Side-chain changes in a minibinder against a DUF3224 protein

The target was a DUF3224 domain-containing protein from Bradyrhizobium.

Target sequence: MPSPNRTQRVSYKAGAENAKYTQQQFLDVGDVAGHQVRSYEIHRTFPTNPPVVNGLKIKETWTRGVSDYVDNNGSGSIYTVYAVENGDKFFTRGTVLAHSAGPGKLSSTTVSYITSGTGALANIRGIARTTGHADPKAGVNESQVEIEYSIGK

Starting binder: MKTKNEIASEAYLKGQALFEKIKKKLSKKEKEELEKEIQDFLKEFPIPGYSNQAKFLLSDLRFLQ

Structure prediction before any mutation:
């Protein structure tokens, strides 16, 4: 049994200028005003200062998720694909809480865990903690992410 | 009687407080106190959308040991 892997930490900003809602669909629930379910996809790139995991630069991420909000207050679920420069990937599953931050705007917290990886990241384990600010109908999304991870045997 | 918006606002605010605490370096006593707070949150907000983040926070706290 090799020694326990050292936990590593990476923190980065996913700026709104590099985050694009590529798909969003809203359905009114119809029980109270402003209650919508949403499915969505966000593509993120890192053209400057890309975050680094296990020595590999993150090239892009894809987040796919659902939300259940009344006027941007509520909860959601997401899955994120992290693609690194050599074509390897790791995957997370996360939970979102959101709170209205003014007309159309929200603040959020997301807690995620790493479910699996490929190639050099095959044995990656860890968690991610994210704070975010969004205006989904304006197509605006920014976040601050902290990942704590280790690479198993 | 609480509205859906009031429930959501309370869950966000209490959840955010837990989220901010877990980001700090915690003593053993503080981890034990935070675990109890997370368990109390799970009891107060049993709706899966809100309780799911608290479950992830609990796993995060136990992973950090």
């Amino acid at each position: 049994m090799p020694s326990p892997n050292r936990t590593q930490r990476v923190s980065y900003k996913a700026g709104a200028e590099n985050a694009k809602y590529t798909q969003q669909q809203f359905l009114d629930v119809g029980d109270v005003a402003g209650h919508q379910v949403r499915s969505y996809e966000i593509h993120r790139t890192f053209p400057t200062n890309p975050p680094v995991v296990n020595g590999l630069k993150i090239k892009e991420t894809w987040t796919r998720g659902v939300s259940d909000y009344v006027d941007n207050n509520g909860s959601g679920s997401i899955y994120t694909v992290y693609a690194v420069e050599n074509g390897d990937k790791f995957f997370t599953r996360g939970t979102v809480l959101a709170h209205s931050a003014g007309p159309g705007k929200l603040s959020s917290t997301t807690v995620s865990y790493i479910t699996s990886g490929t190639g050099a990241l095959a044995n990656i384990r860890g968690i991610a903690r994210t704070t975010g600010h969004a205006d989904p109908k304006a197509g605006v999304n920014e976040s601050q992410v902290e990942i704590e991870y280790s690479i198993g045997k | 009687m609480k509205t859906k918006n009031e429930i959501a606002s309370e869950a966000y605010l209490k959840g955010q407080a837990l989220f901010e605490k877990i980001k700090k370096k915690l003593s053993k006593k503080e981890k034990e106190e935070l675990e109890k707070e997370i368990q109390d949150f799970l009891k107060e907000f049993p709706i899966p959308g809100y309780s799911n983040q608290a479950k992830f926070l609990l796993s995060d706290l136990r992973f950090l040991q």

All structures and binding effects described here were predicted by computation, and none is an experimental result.

1. S9L, in the binder's first helix, was disfavored by the calculation. Ser9 had only grazed the target's His99, whereas leucine rested against it, and binder Ile22 reached target Arg129. The added contacts did not explain the setback, and the starting design remained the template.

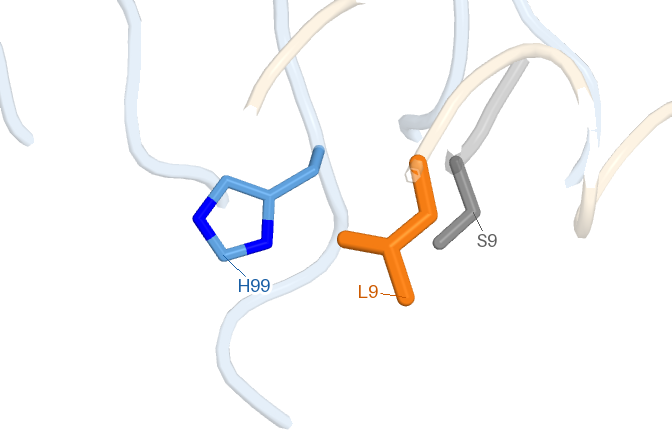
S9L beside target His99, with the old side chain in gray, the new one in orange and target residues in blue. Here and below, any dashes link polar atoms that lie close in one sampled model; the text follows the consensus of the predictions, so the two can differ.

2. The calculation disfavored A8S, also in helix 1. Serine touched the target's Asn73 as alanine had, but binder Tyr50 lost target Ser75. A hydroxyl with no evident partner may have been a poor trade for alanine's stronger helix preference.

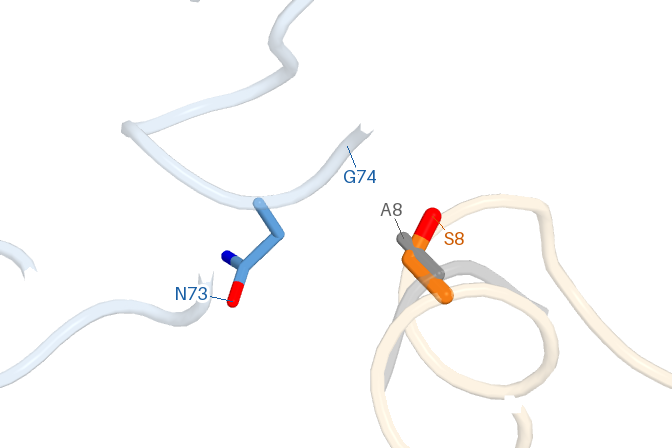
A8S with target Asn73 and Gly74.

3. K4E, early in helix 1, was disfavored. Lys4 had lain against the target's Val70, while glutamate found no lasting contact, and binder Phe56 lost target Arg93. Lysine's longer hydrocarbon stem probably suited the valine better than a carboxylate did.

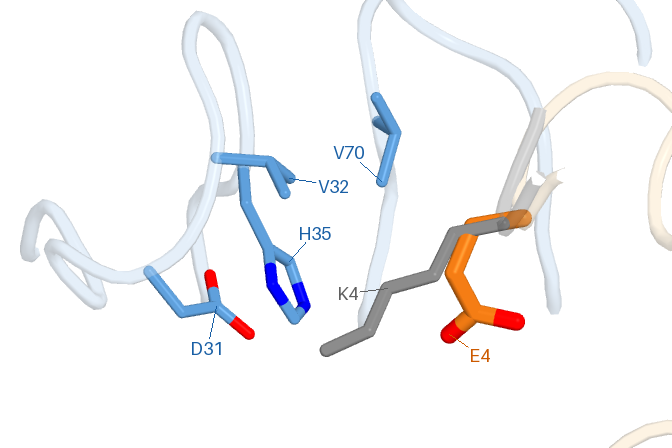
K4E with target Asp31, Val32, His35 and Val70.

4. E20A was strongly disfavored, and the variant could not be placed reliably on the target. Glu20, in helix 1, had merely brushed the target's Thr131, so its contacts gave no explanation for so large an effect.

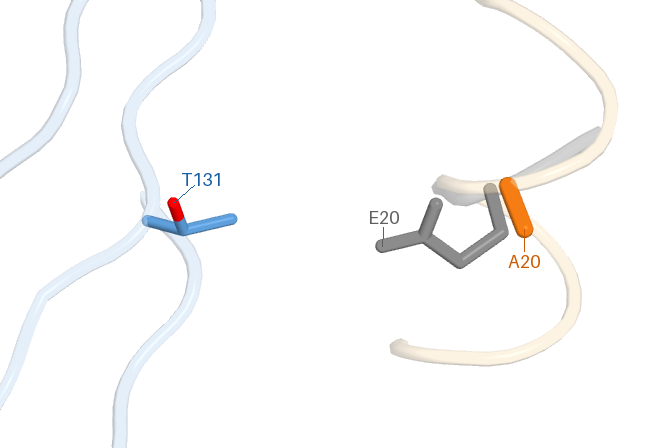
E20A near target Thr131, with the variant laid onto the earlier design's pose.

5. The calculation favored L64K, in the binder's terminal loop, and this variant became the template. Leu64 had hardly reached the target's Arg129 and Glu148, and lysine put a positive charge near that arginine, normally a liability. However, binder Asp60 settled against Arg129 and binder Phe63 gained target Ile127 and Glu148, although binder Asn52 left target Thr95. The benefit may have come from these neighbors.

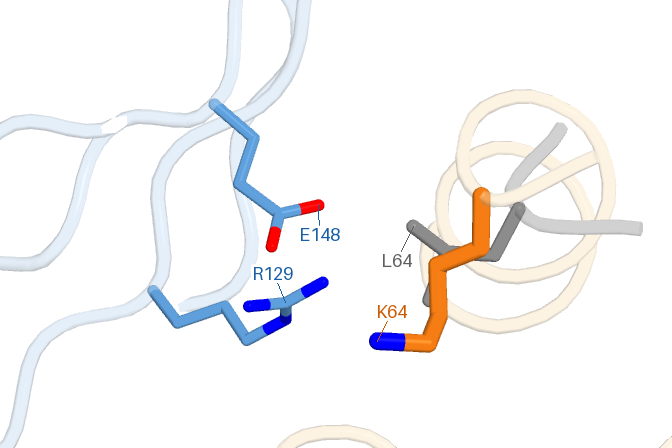
L64K with target Arg129 and Glu148.

6. F56I, in helix 3, was disfavored. Phe56 had spread across the target's strands, covering Arg93, Gly94, Thr95, Val111, Ser112 and Tyr113. Isoleucine kept only Gly94, Val111 and Tyr113. Binder Asn52 regained target Thr95, but binder Phe63 lost target Ile127. A branched side chain apparently could not replace a broad ring on this surface.

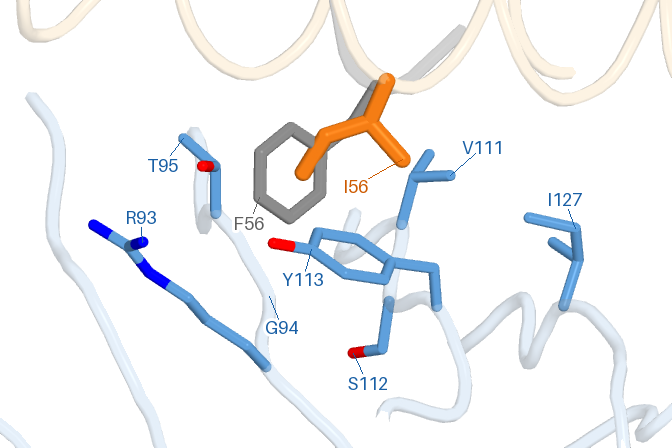
F56I with target Arg93, Gly94, Thr95, Val111, Ser112, Tyr113 and Ile127.

7. Together, K4P and Y50S were disfavored by the calculation. Proline gave up Lys4's contacts with the target's His35 and Val70, and binder Asn5 and Ala8 lost target Val70 and Asn73. In helix 3, Tyr50 had covered target Gly74, Ser75 and Leu97, whereas serine only skimmed Leu97. Either a disturbed first helix or the missing ring could have been responsible.

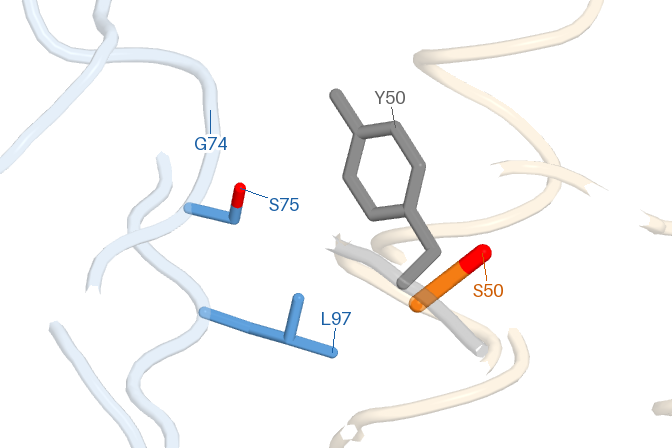
Y50S with target Gly74, Ser75 and Leu97.

8. Q53H, in helix 3, was favored and joined L64K in the template. Gln53 had hydrogen-bonded to the backbone of the target's Thr95 and to both backbone and side chain of Thr109. Histidine bonded instead to the backbone and side chain of Thr95, while still lying against Thr95, Leu97 and Val111. Binder Tyr50 lost target Gly74. A rigid, polar ring plausibly suited this mix of hydrogen-bonding and greasy groups.

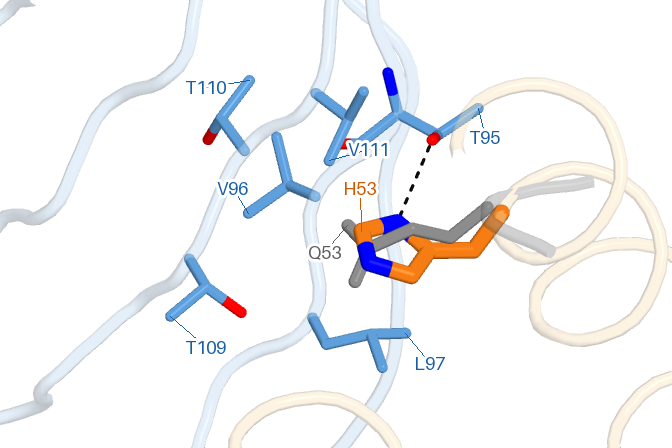
Q53H with target Thr95, Val96, Leu97, Thr109, Thr110 and Val111.

9. The calculation strongly disfavored G49L, in helix 3. Gly49 had sat just within reach of the target's Ser75, and leucine pressed against both Ser75 and Asp68. Setting a greasy group against these polar residues may have been costly, or the binder's backbone may have needed glycine here.

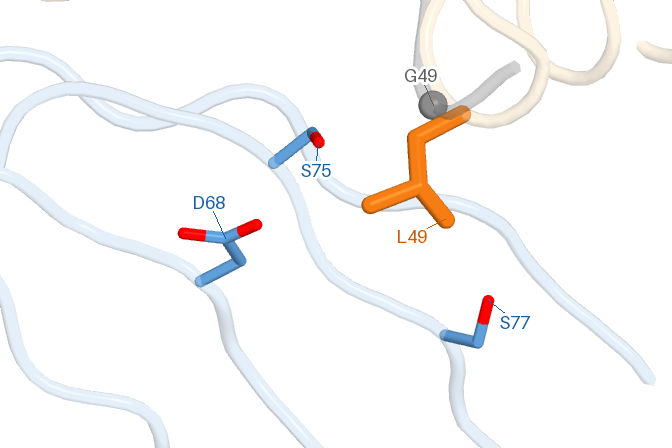
G49L with target Asp68, Ser75 and Ser77.

10. A11F with D60S was heavily disfavored. In helix 1, phenylalanine firmed up Ala11's marginal contact with the target's Leu97, and binder Ile22 reached target Arg129. In helix 3, Asp60 had formed a salt bridge with Arg129 and touched target Val111 and Ile127, but serine kept only a hydrogen bond to Arg129. Losing the charge pair was a plausible cause, though neither change was tested alone.

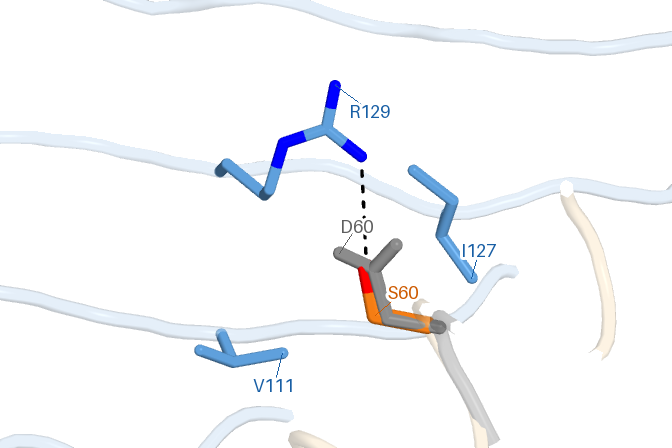
D60S with target Val111, Ile127 and Arg129.

11. K4L and Y12W, both in helix 1, were jointly favored, and both entered the template. Leucine kept lysine's contacts with the target's His35 and Val70 without carrying a charge. Tryptophan retained Tyr12's hold on target Leu97, Ala98, His99, Ser107 and Ser108, and extended to Thr109. Binder Gln16 gained a hydrogen bond to that threonine and binder Tyr50 recovered target Gly74, while binder Phe19 lost target Thr130. More nonpolar surface may have helped, but the credit could not be divided.

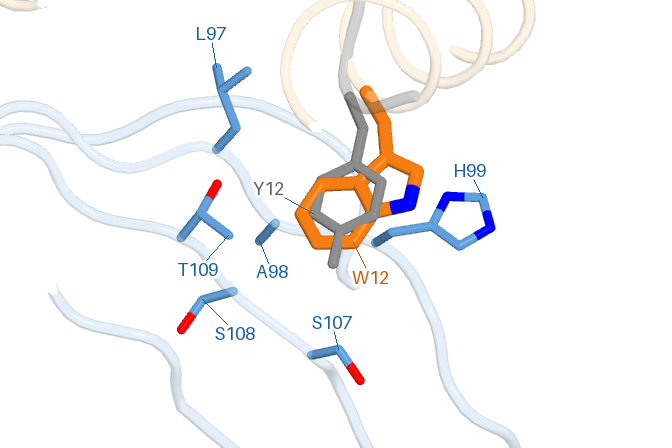
Y12W with target Leu97, Ala98, His99, Ser107, Ser108 and Thr109.

12. Combining F19Y and F56E was strongly disfavored, leaving no dependable model of the complex. Phe19, in helix 1, had rested on the target's Thr109, Val111, Arg129 and Thr131, and Phe56 on the patch around Gly94 and Tyr113. Both rings had met Val111, where a hydroxyl or a charge could have been hard to bury.

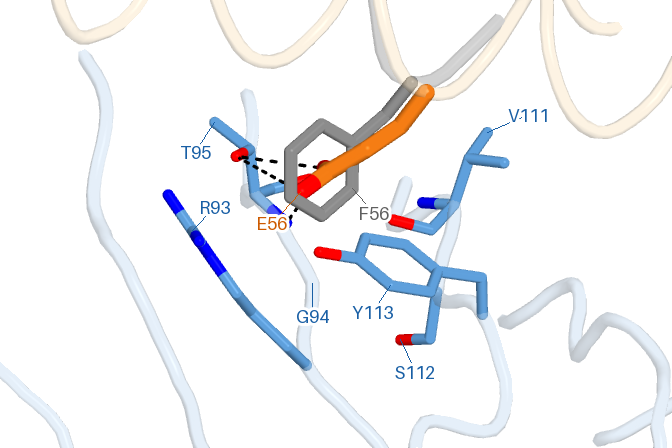
F56E with target Arg93, Gly94, Thr95, Val111, Ser112 and Tyr113.

13. Y50F, which removed only a hydroxyl, was disfavored by a wide margin. Phenylalanine touched the target's Gly74, Ser75 and Leu97 just as tyrosine had, though binder Gln16 lost its hydrogen bond to target Thr109. The hydroxyl had shown no bond to the target, so the size of the penalty remained unexplained.

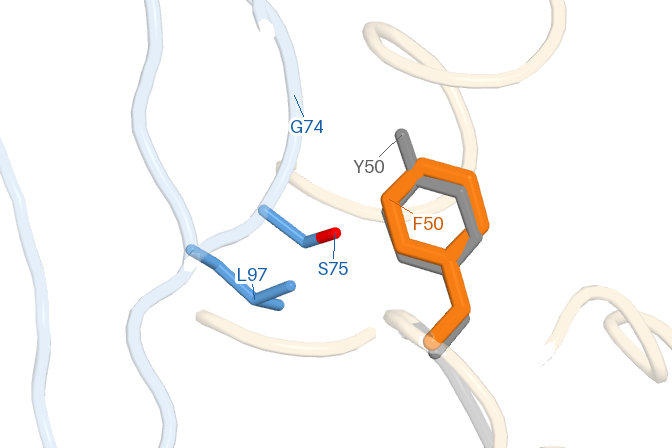
Y50F with target Gly74, Ser75 and Leu97.

14. The calculation disfavored H53L paired with D60H. Leu53 kept histidine's contacts with the target's Thr95, Leu97 and Val111 but could not form its hydrogen bonds. His60 stayed against target Val111, Ile127 and Arg129, trading the salt bridge for a hydrogen bond to the backbone of Ala128. Binder Gln16, Phe63 and Lys64 gained contacts with target Thr109, Thr7 and Glu148, respectively, the last a salt bridge. These apparently did not offset the lost polar interactions.

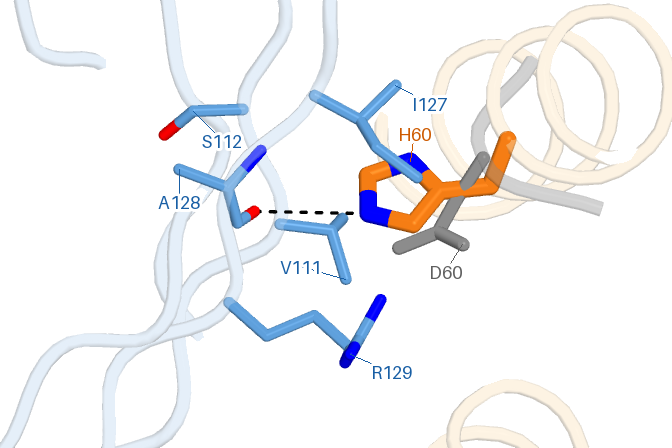
D60H with target Val111, Ser112, Ile127, Ala128 and Arg129.

15. F19Q with F56T was sharply disfavored. Gln19 only skirted the target's Thr109, Val111 and Arg129, where phenylalanine had sat firmly. Thr56 kept just Tyr113 of its former target patch, adding a hydrogen bond through its own backbone. Binder Trp12 lost target Ser107 and Ser108, although binder Lys64 paired with target Glu148. The new polar links probably could not replace the lost aromatic cover.

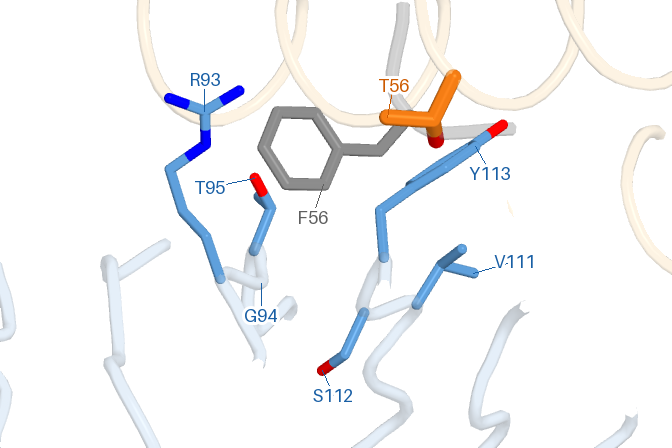
F56T with target Arg93, Gly94, Thr95, Val111, Ser112 and Tyr113.

16. F63H, late in helix 3, was disfavored by the calculation. Phe63 had spanned the target's Arg125, Gly126, Ile127, Glu148 and Tyr149, whereas histidine reached only Gly126 and Ile127. Binder Gln16 also lost its bond to target Thr109. The smaller, more polar ring seemed to cover this patch less well.

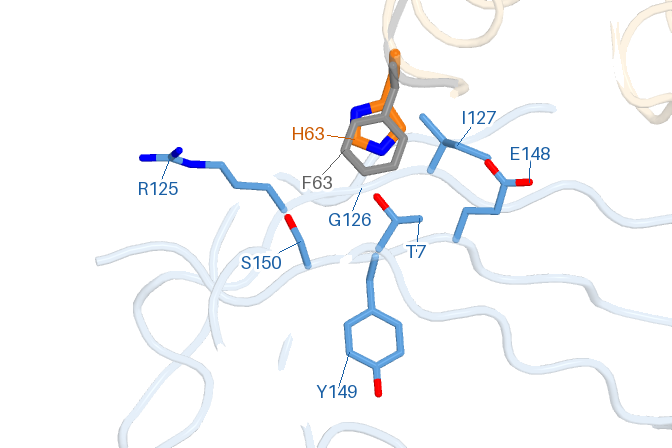
F63H with target Thr7, Arg125, Gly126, Ile127, Glu148, Tyr149 and Ser150.

The best design was therefore variant 11, carrying K4L, Y12W, Q53H and L64K. The calculation favored it strongly over the start and modelled its interface with confidence.

Final binder: MKTLNEIASEAWLKGQALFEKIKKKLSKKEKEELEKEIQDFLKEFPIPGYSNHAKFLLSDLRFKQ

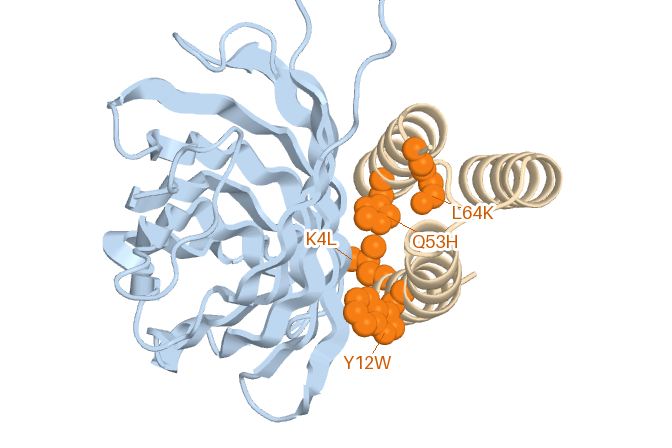
The final complex, with the target in pale blue, the binder in pale orange and side chains that differ from the start as orange spheres.

Overall, the predictions favored broad rings from helices 1 and 3 laid across the target's strands: Phe56 over Gly94, Val111 and Tyr113, Phe63 over Ile127, and Tyr50, with its hydroxyl, beside Ser75 and Leu97. They also favored binder His53 hydrogen-bonding to target Thr95, and lysine over leucine at position 64. Evidence from paired changes supported binder Trp12 along target Leu97 and Thr109, Leu4 against Val70, Phe19 on Val111, and an acidic Asp60 facing Arg129.

The predictions argued against shrinking the binder's rings or making its phenylalanines polar, and against glutamate at position 4, serine at 8, alanine at 20, or leucine at 9 or 49. Extra contact alone did not ensure better predicted binding.